Researcher: The target is a nucleotide-binding universal stress protein of the UspA family, from Halobacteria: MVIVAAVDDTTDVDSVSEGRTLAGAFNEELHVVHVRDREEVEAASGGTETVLEGAESDAADIASEVTDDFVPVGRIGDPAQELVSYTNSIDARYLVVGGRKQTPIGKALFGSVTQSVLLSTEIPVVTVPAE

The starting design is a 94-residue minibinder: NNNSGSVADYKISEGEHEGRKVVIFSFTREGKSISLLIAKTKDPNRYIFSIMKKGRIIWVQEITKEQLVSGLMDLAGLSREEAEKRAEEILSRL

This is the structural model for those sequences.
Amino acid sequence: MVIVAAVDDTTDVDSVSEGRTLAGAFNEELHVVHVRDREEVEAASGGTETVLEGAESDAADIASEVTDDFVPVGRIGDPAQELVSYTNSIDARYLVVGGRKQTPIGKALFGSVTQSVLLSTEIPVVTVPAE
Amino acid sequence: NNNSGSVADYKISEGEHEGRKVVIFSFTREGKSISLLIAKTKDPNRYIFSIMKKGRIIWVQEITKEQLVSGLMDLAGLSREEAEKRAEEILSRL
Repeated sequence: MVIVAAVDDTTDVDSVSEGRTLAGAFNEELHVVHVRDREEVEAASGGTETVLEGAESDAADIASEVTDDFVPVGRIGDPAQELVSYTNSIDARYLVVGGRKQTPIGKALFGSVTQSVLLSTEIPVVTVPAE
Repeated sequence: NNNSGSVADYKISEGEHEGRKVVIFSFTREGKSISLLIAKTKDPNRYIFSIMKKGRIIWVQEITKEQLVSGLMDLAGLSREEAEKRAEEILSRL
């Protein structure tokens, strides 16, 4: 089994850190996943593979601020759907997601991606405060 | 307000989980059955809040009443007014 940490930008370094701690505790790999949505792909002229490589590179850039022991993963699509699909495909033990301080809609408990993950996943989710 | 008849289907019941009394808020969203389990802690202002799917706990956290209201809105789709009323009902039955 593996530990999956989801990242969007550099504010998610704490999610990588918690994921690394969990992966160490279970003696498992850490996979760090960044999802670019379909709208970004369709706007790009470089094709799907270029965008996937870019997403993987973004995950690696964020994770490398914390650790050099991880597998970077790039995905394309709806963030919650791709995270749930990826975690199922690799038999993940935990999915680690960051909490946002605020959302534009005033949802203080969960960000929209975390809310969608909690509604759709069947594996345990670890939420990490943004601060 | 545009909610003339927009109310999520849900059920509130009482039960026991791991030897503790719980109040259970059950609903279906997007074809999936979800149960929220709420229990007391020793702190009268904090509660154990669990999300259960298919008999499995997938998330648990100690929360406040205000966070329970937010959880009912976010997960069950209740309006703020309805979520406040249901949170009071849930906590009164603990």

How does it sit?

Modeller: Every structure and effect here comes from a computed prediction of the interface, not from measurement. The binder's fifth strand lies along a target strand, with Ile58 making a backbone-to-backbone hydrogen bond to target Val125. Beside it, binder Trp59 rests on target Phe110, Leu118, Val125 and Thr127. From the fourth strand, Lys53 hydrogen-bonds to the target backbone at Leu118, Leu119 and Thr121, where a helix ends. The binder's first helix covers target Leu109, Phe110, Gln115 and Leu119. Throughout, residues numbered above 100 are the target's and the rest are the binder's.

Researcher: What does the swap Q61M do?

Modeller: It ranks about the same, so the starting design remains the current lead. On the fifth strand, Gln61 grazes target Thr127, while methionine grazes Leu109 instead. Binder Asp74 gains a hydrogen bond to the Leu109 backbone, with no evident benefit.

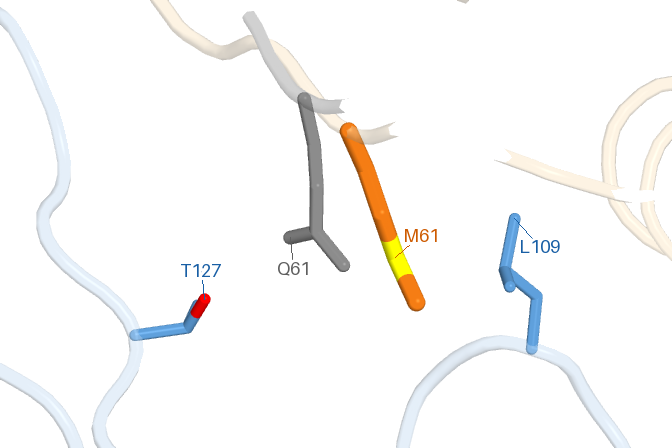
Q61M near target Leu109 and Thr127, with the old side chain gray, the new one orange and target residues blue. Here and below, any dashes link polar atoms that lie close in one sampled model; a bond that most other predictions lack is treated as absent in the text.

Researcher: What about I58H/W59Q/Q67N?

Modeller: That ranks far worse. Originally, Ile58 lies against target Ile123, Trp59 covers the patch around Phe110, and Gln67 in the helix meets Leu109. The variant cannot be placed reliably, so its contacts are unknown. Making two hydrophobic strand residues polar is a plausible cause, but no swap is isolated.

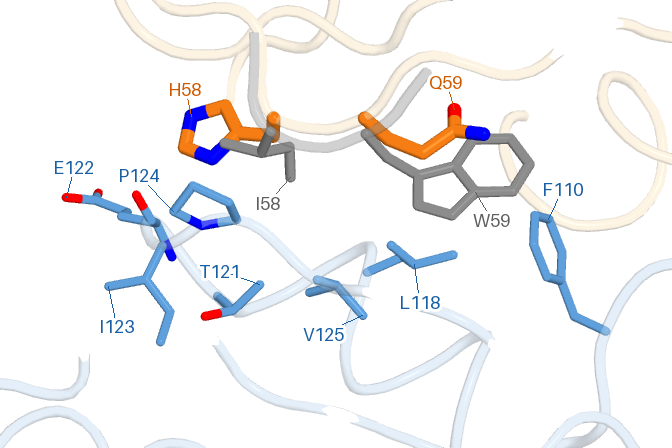
I58H and W59Q laid onto the earlier pose, near target Phe110, Leu118, Ile123 and Val125.

Researcher: And K53Q/K54D/I58L?

Modeller: This is expected to be a far weaker binder, with no dependable pose. It replaces Lys53, which bonds to the target backbone, and reshapes the side chain against target Ile123. It also puts a negative charge where loop residue Lys54 forms a salt bridge with target Glu122. Repulsion may contribute, as may either other swap.

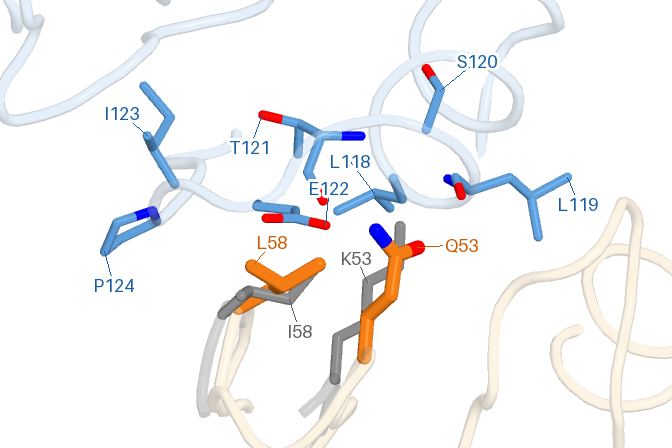
I58L and K53Q laid onto the earlier pose, beside target residues Leu118 through Pro124.

Researcher: How does K53L/L75F fare?

Modeller: Far worse than the current lead, and its placement is uncertain. Leucine's side chain cannot donate the hydrogen bonds that Lys53 makes. In the binder helix, Leu75 fits against target Phe110 and Leu119, where a phenylalanine could be too bulky. This step cannot separate the two effects.

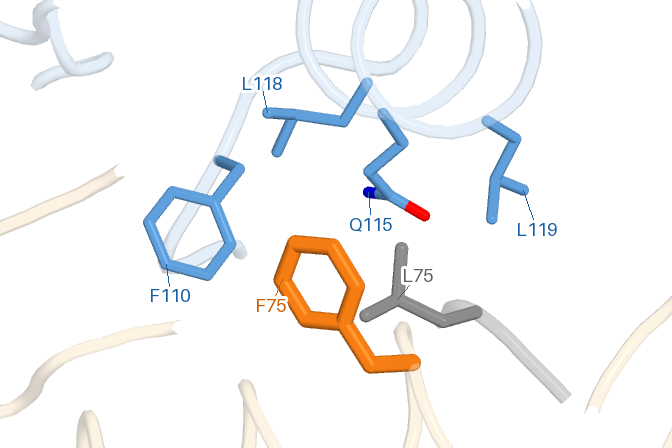
L75F with target Phe110, Gln115, Leu118 and Leu119.

Researcher: What happens with I34L/D74Y?

Modeller: The pair is expected to hurt. On the third strand, Leu34 settles against target Leu119, which isoleucine only brushes, and Tyr74 keeps aspartate's packing and backbone hydrogen bond with target Gln115. However, binder Arg29 stops packing against Leu119, and Lys54 against Glu122. Those losses may outweigh the local gain.

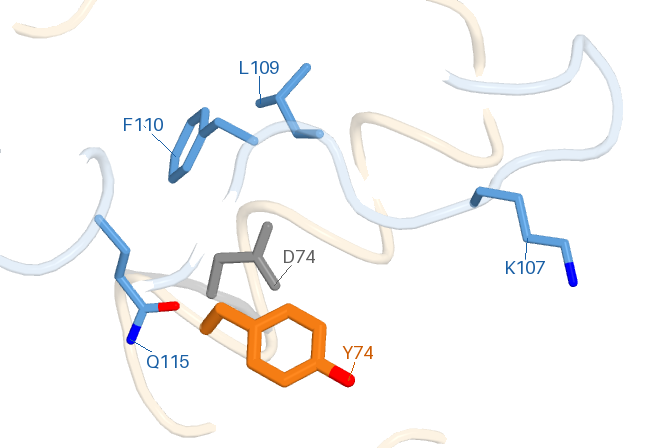
D74Y with target Lys107, Leu109, Phe110 and Gln115.

Researcher: And G71V on its own?

Modeller: It ranks worse. Gly71 sits in the binder helix, just within reach of target Leu109, and the valine variant has no reliable pose. Since glycine has no side chain, a reasonable inference is that a branched one takes up room needed for close approach.

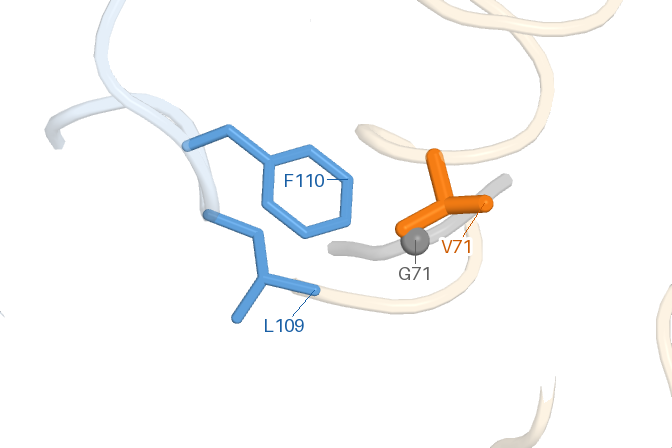
G71V beside target Leu109 and Phe110.

Researcher: What comes of W59Y/Q61M?

Modeller: This ranks better and becomes the current lead. Tyr59 preserves tryptophan's packing with target Phe110, Leu118, Val125 and Thr127, along with a hydrogen bond to Thr127. Met61 now nestles against Leu109 and Phe110, and Asp74 bonds to the Leu109 backbone. Because Q61M alone makes no difference, the smaller ring may let methionine reach this hydrophobic loop, though W59Y is never seen by itself.

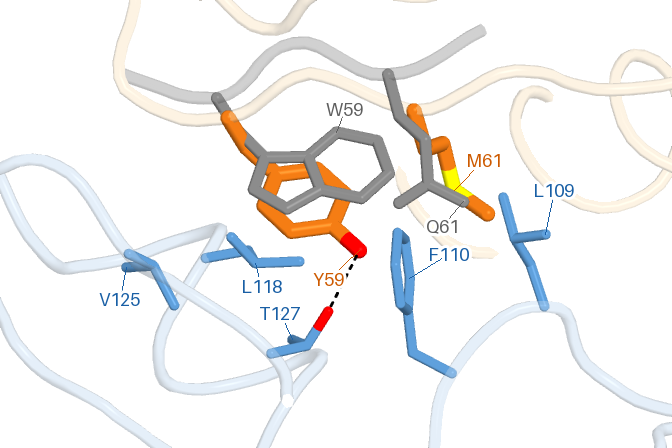
W59Y and Q61M with target Leu109, Phe110, Leu118, Val125 and Thr127.

Researcher: Building on that, what does K53L/R56H/S70Q do?

Modeller: It is expected to hurt badly, and no trustworthy pose emerges. In the current lead, Arg56 on the fifth strand leans on target Pro124, and Ser70 in the helix skims Lys107 and Leu109. Losing the hydrogen bonds from Lys53 is again a suspect, but the other swaps could share the blame.

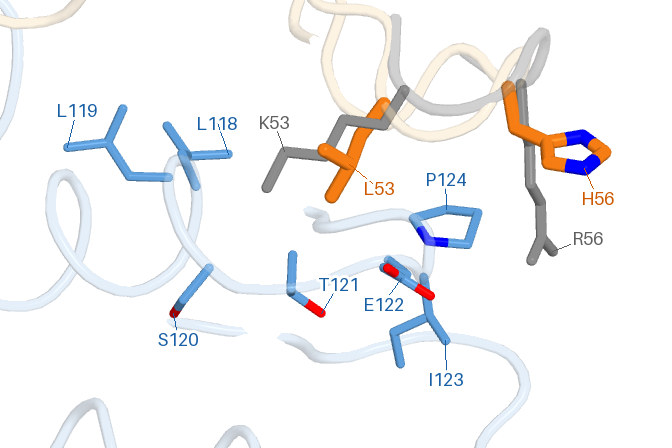
R56H and K53L laid onto the earlier pose, beside target residues Leu118 through Pro124.

Researcher: How about I51V/I58E/D74T?

Modeller: The result ranks far worse and cannot be positioned with confidence. Valine shortens the fourth-strand side chain that meets target Leu118. Glutamate brings charge to where Ile58 touches the nonpolar Ile123 and Pro124, and threonine may not reproduce Asp74's bond to the Leu109 backbone. Any of these could matter.

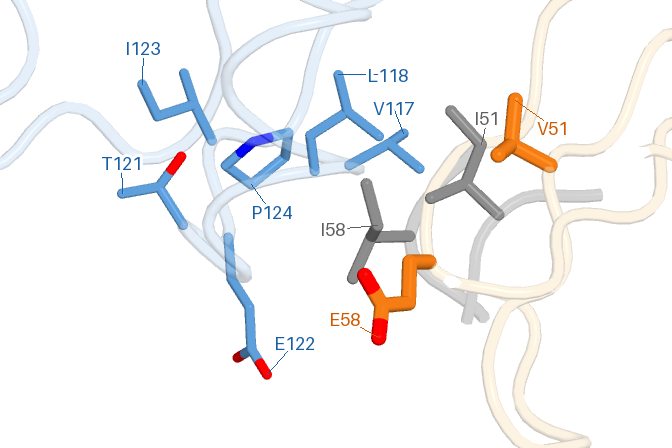
I58E and I51V near target Val117, Leu118, Ile123 and Pro124.

Researcher: What does A8S do?

Modeller: The ranking is essentially unchanged, and the swap is not kept. Neither alanine nor serine in this binder loop makes lasting contact with the target, which probably explains why the added hydroxyl matters so little.

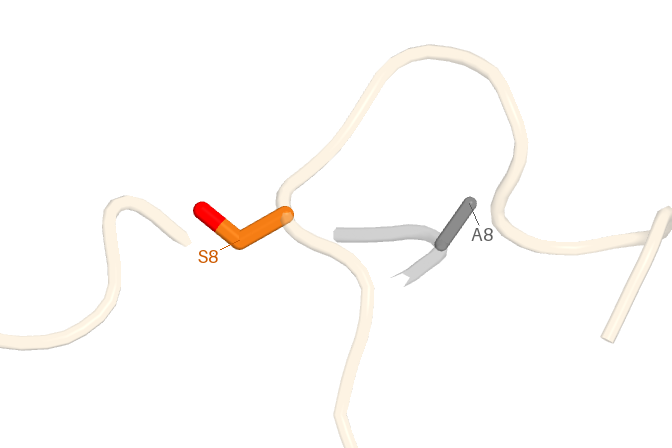
A8S, with the old binder laid onto the new pose and no target residue close enough to draw.

Researcher: And K53Y alone?

Modeller: A far weaker binder is expected, with no reliable pose. This step isolates position 53. Lysine's flexible chain ends in a positive amino group, well suited to the backbone carbonyls exposed where the target helix ends, around Leu118, Leu119 and Thr121. A bulky, neutral tyrosine presumably cannot cap the helix that way. The same reasoning fits the glutamine and leucine variants.

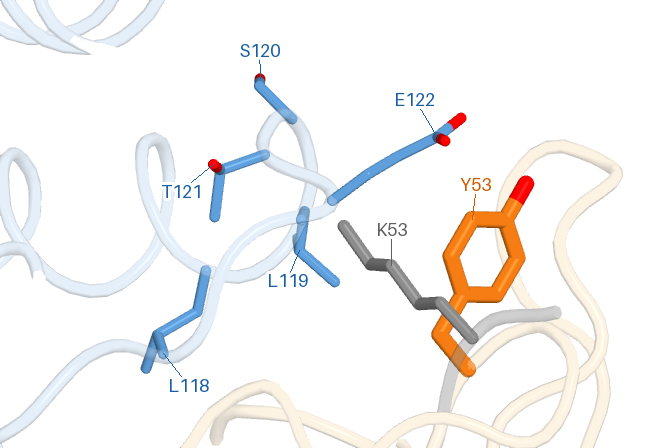
K53Y with target Leu118, Leu119, Ser120, Thr121 and Glu122.

Researcher: What is the effect of Y59Q?

Modeller: It ranks far worse. Gln59 still touches target Leu118 and hydrogen-bonds to Thr127, but the ring's packing with Phe110, Val125 and Thr127 disappears. Binder Arg29 also loses Leu119. The hydrogen bond apparently cannot make up for leaving that largely hydrophobic patch uncovered.

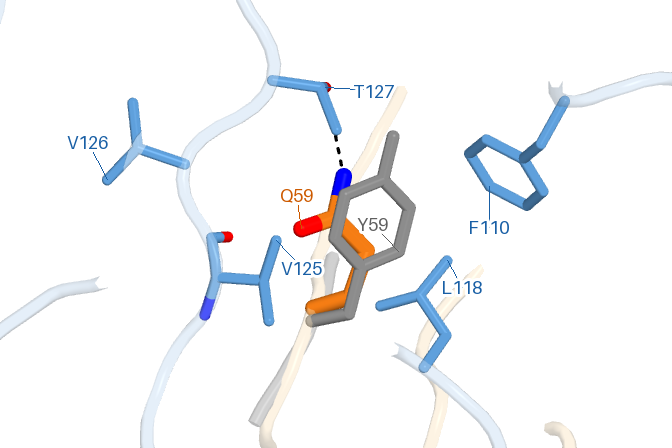
Y59Q with target Phe110, Leu118, Val125, Val126 and Thr127.

Researcher: Where does E30N/I57Q/M73V land?

Modeller: It ranks better, so all three swaps enter the current lead. Loop position 30 and helix position 73 have no persistent target contact before or after, and strand position 57 only brushes target Pro124 either way. Neighbouring Ile58 gains packing against Glu122, but the contacts don't reveal which swap helps, or why.

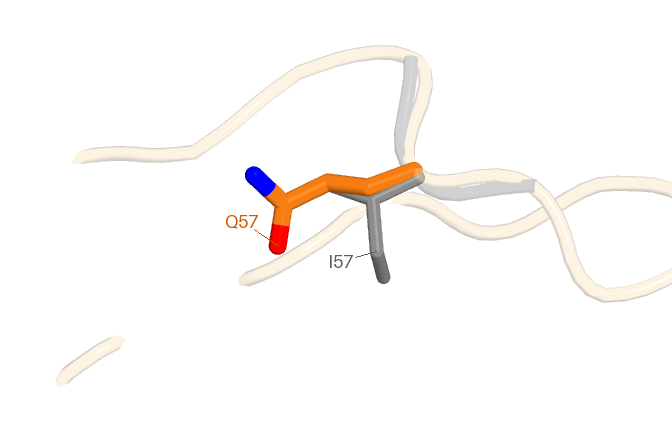
I57Q, with no target residue close enough to draw.

Researcher: What about I58F/Y59V?

Modeller: Together they are expected to hurt greatly, and the pose becomes uncertain. Ile58 fits against target Glu122 and Ile123 while its backbone pairs with Val125, an arrangement a larger ring might disturb. Valine at 59 is hydrophobic, but probably too short to span Phe110, Leu118, Val125 and Thr127 as tyrosine does. Either swap could be responsible.

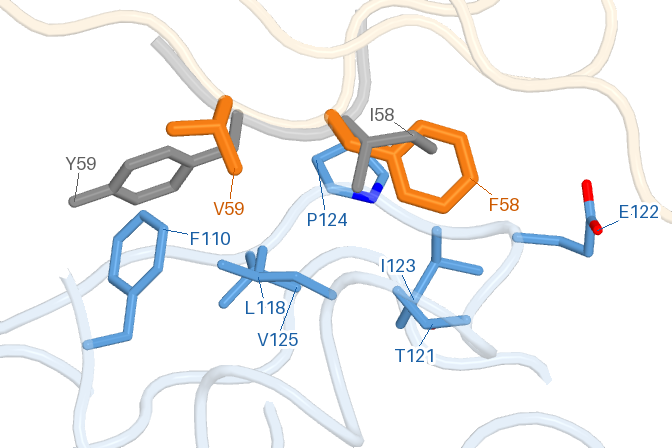
I58F and Y59V laid onto the earlier pose, near target Phe110, Leu118, Ile123 and Val125.

Researcher: And V60E?

Modeller: This is expected to be a stronger binder, and it becomes the current lead. Neither valine nor glutamate holds a contact with the target, so the contacts don't explain the gain. Side chains alternate along a strand, so position 60 likely faces away from Tyr59 and Met61, where a charged residue may suit exposure to water.

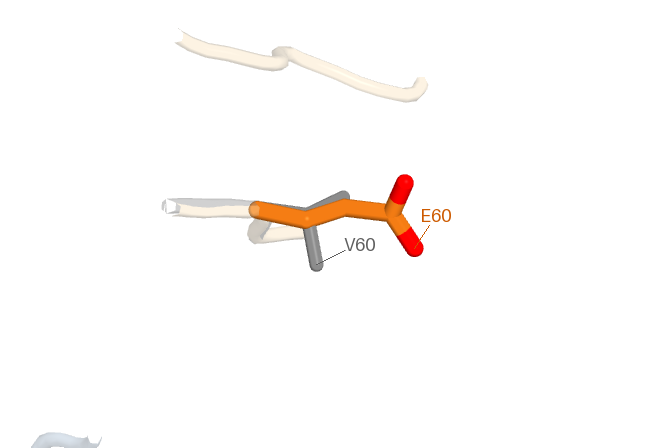
V60E, with no target residue near enough to show.

Researcher: How does K32T/K54Y compare?

Modeller: It ranks worse. Lys32 on the third strand hydrogen-bonds to the backbone of target Ser120, and Lys54 pairs with the negative Glu122. Neither replacement keeps a steady contact. These polar links seem useful, though their separate contributions are unresolved.

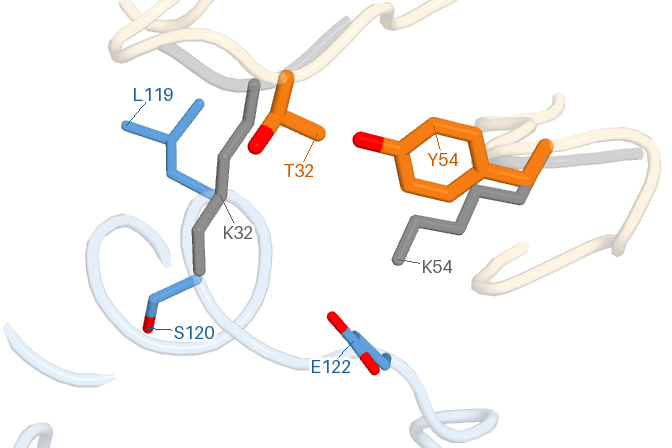
K32T and K54Y with target Leu119, Ser120 and Glu122.

Researcher: What does Y59E do?

Modeller: The design ranks far worse. Glu59 hydrogen-bonds to target Thr127 and its backbone, but makes none of tyrosine's packing contacts. Binder Lys53 gains contact with Leu119, while Arg56 loses its packing with Pro124 and Ile58 with Ile123. As with glutamine, polar bonds appear a poor exchange for an aromatic ring, and a charge beside this patch may add to the cost.

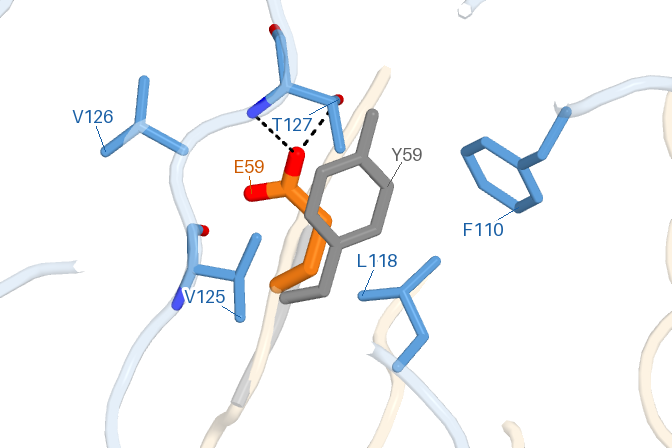
Y59E with target Phe110, Leu118, Val125, Val126 and Thr127.

Researcher: Which design is best overall?

Modeller: The one carrying E30N/I57Q/W59Y/V60E/Q61M/M73V. It ranks far better than the start, and its interface is predicted with confidence. Its sequence is: NNNSGSVADYKISEGEHEGRKVVIFSFTRNGKSISLLIAKTKDPNRYIFSIMKKGRQIYEMEITKEQLVSGLVDLAGLSREEAEKRAEEILSRL

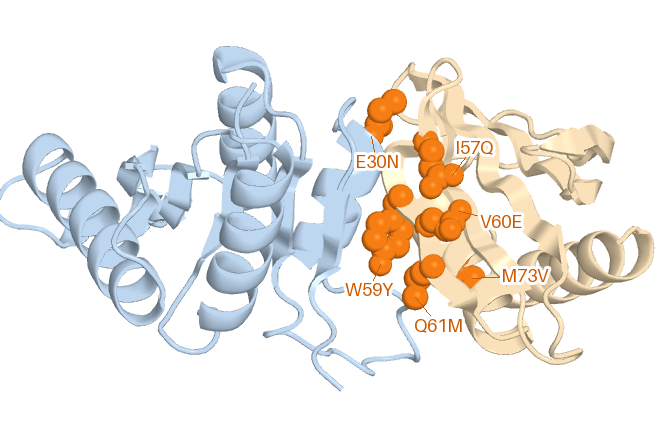
The final complex, with the target pale blue, the binder pale orange and side chains that differ from the start as orange spheres.

Researcher: So what does this target want from a binder?

Modeller: The predictions favor a strand that pairs with target Val125 through position 58, where isoleucine is retained, followed by an aromatic residue at 59 covering Phe110, Leu118, Val125 and Thr127. Tyrosine there, combined with methionine at 61 against Leu109 and Phe110, is the preferred pairing among those seen. Binder Ile51 and Leu75 extend the hydrophobic face, and Asp74 hydrogen-bonds to target Leu109 and Gln115.

They also favor lysine at 53 to cap the target helix, supported by Lys32 reaching the Ser120 backbone and Lys54 pairing with Glu122. Away from direct contact, glutamate is preferred to valine at 60.

The clearest things to avoid are glutamine or glutamate at 59, tyrosine at 53 and, less severely, valine in place of Gly71. The other replacements seen at 53, and all those at 58, also rank far worse, but they come only alongside other swaps, so those warnings are less certain.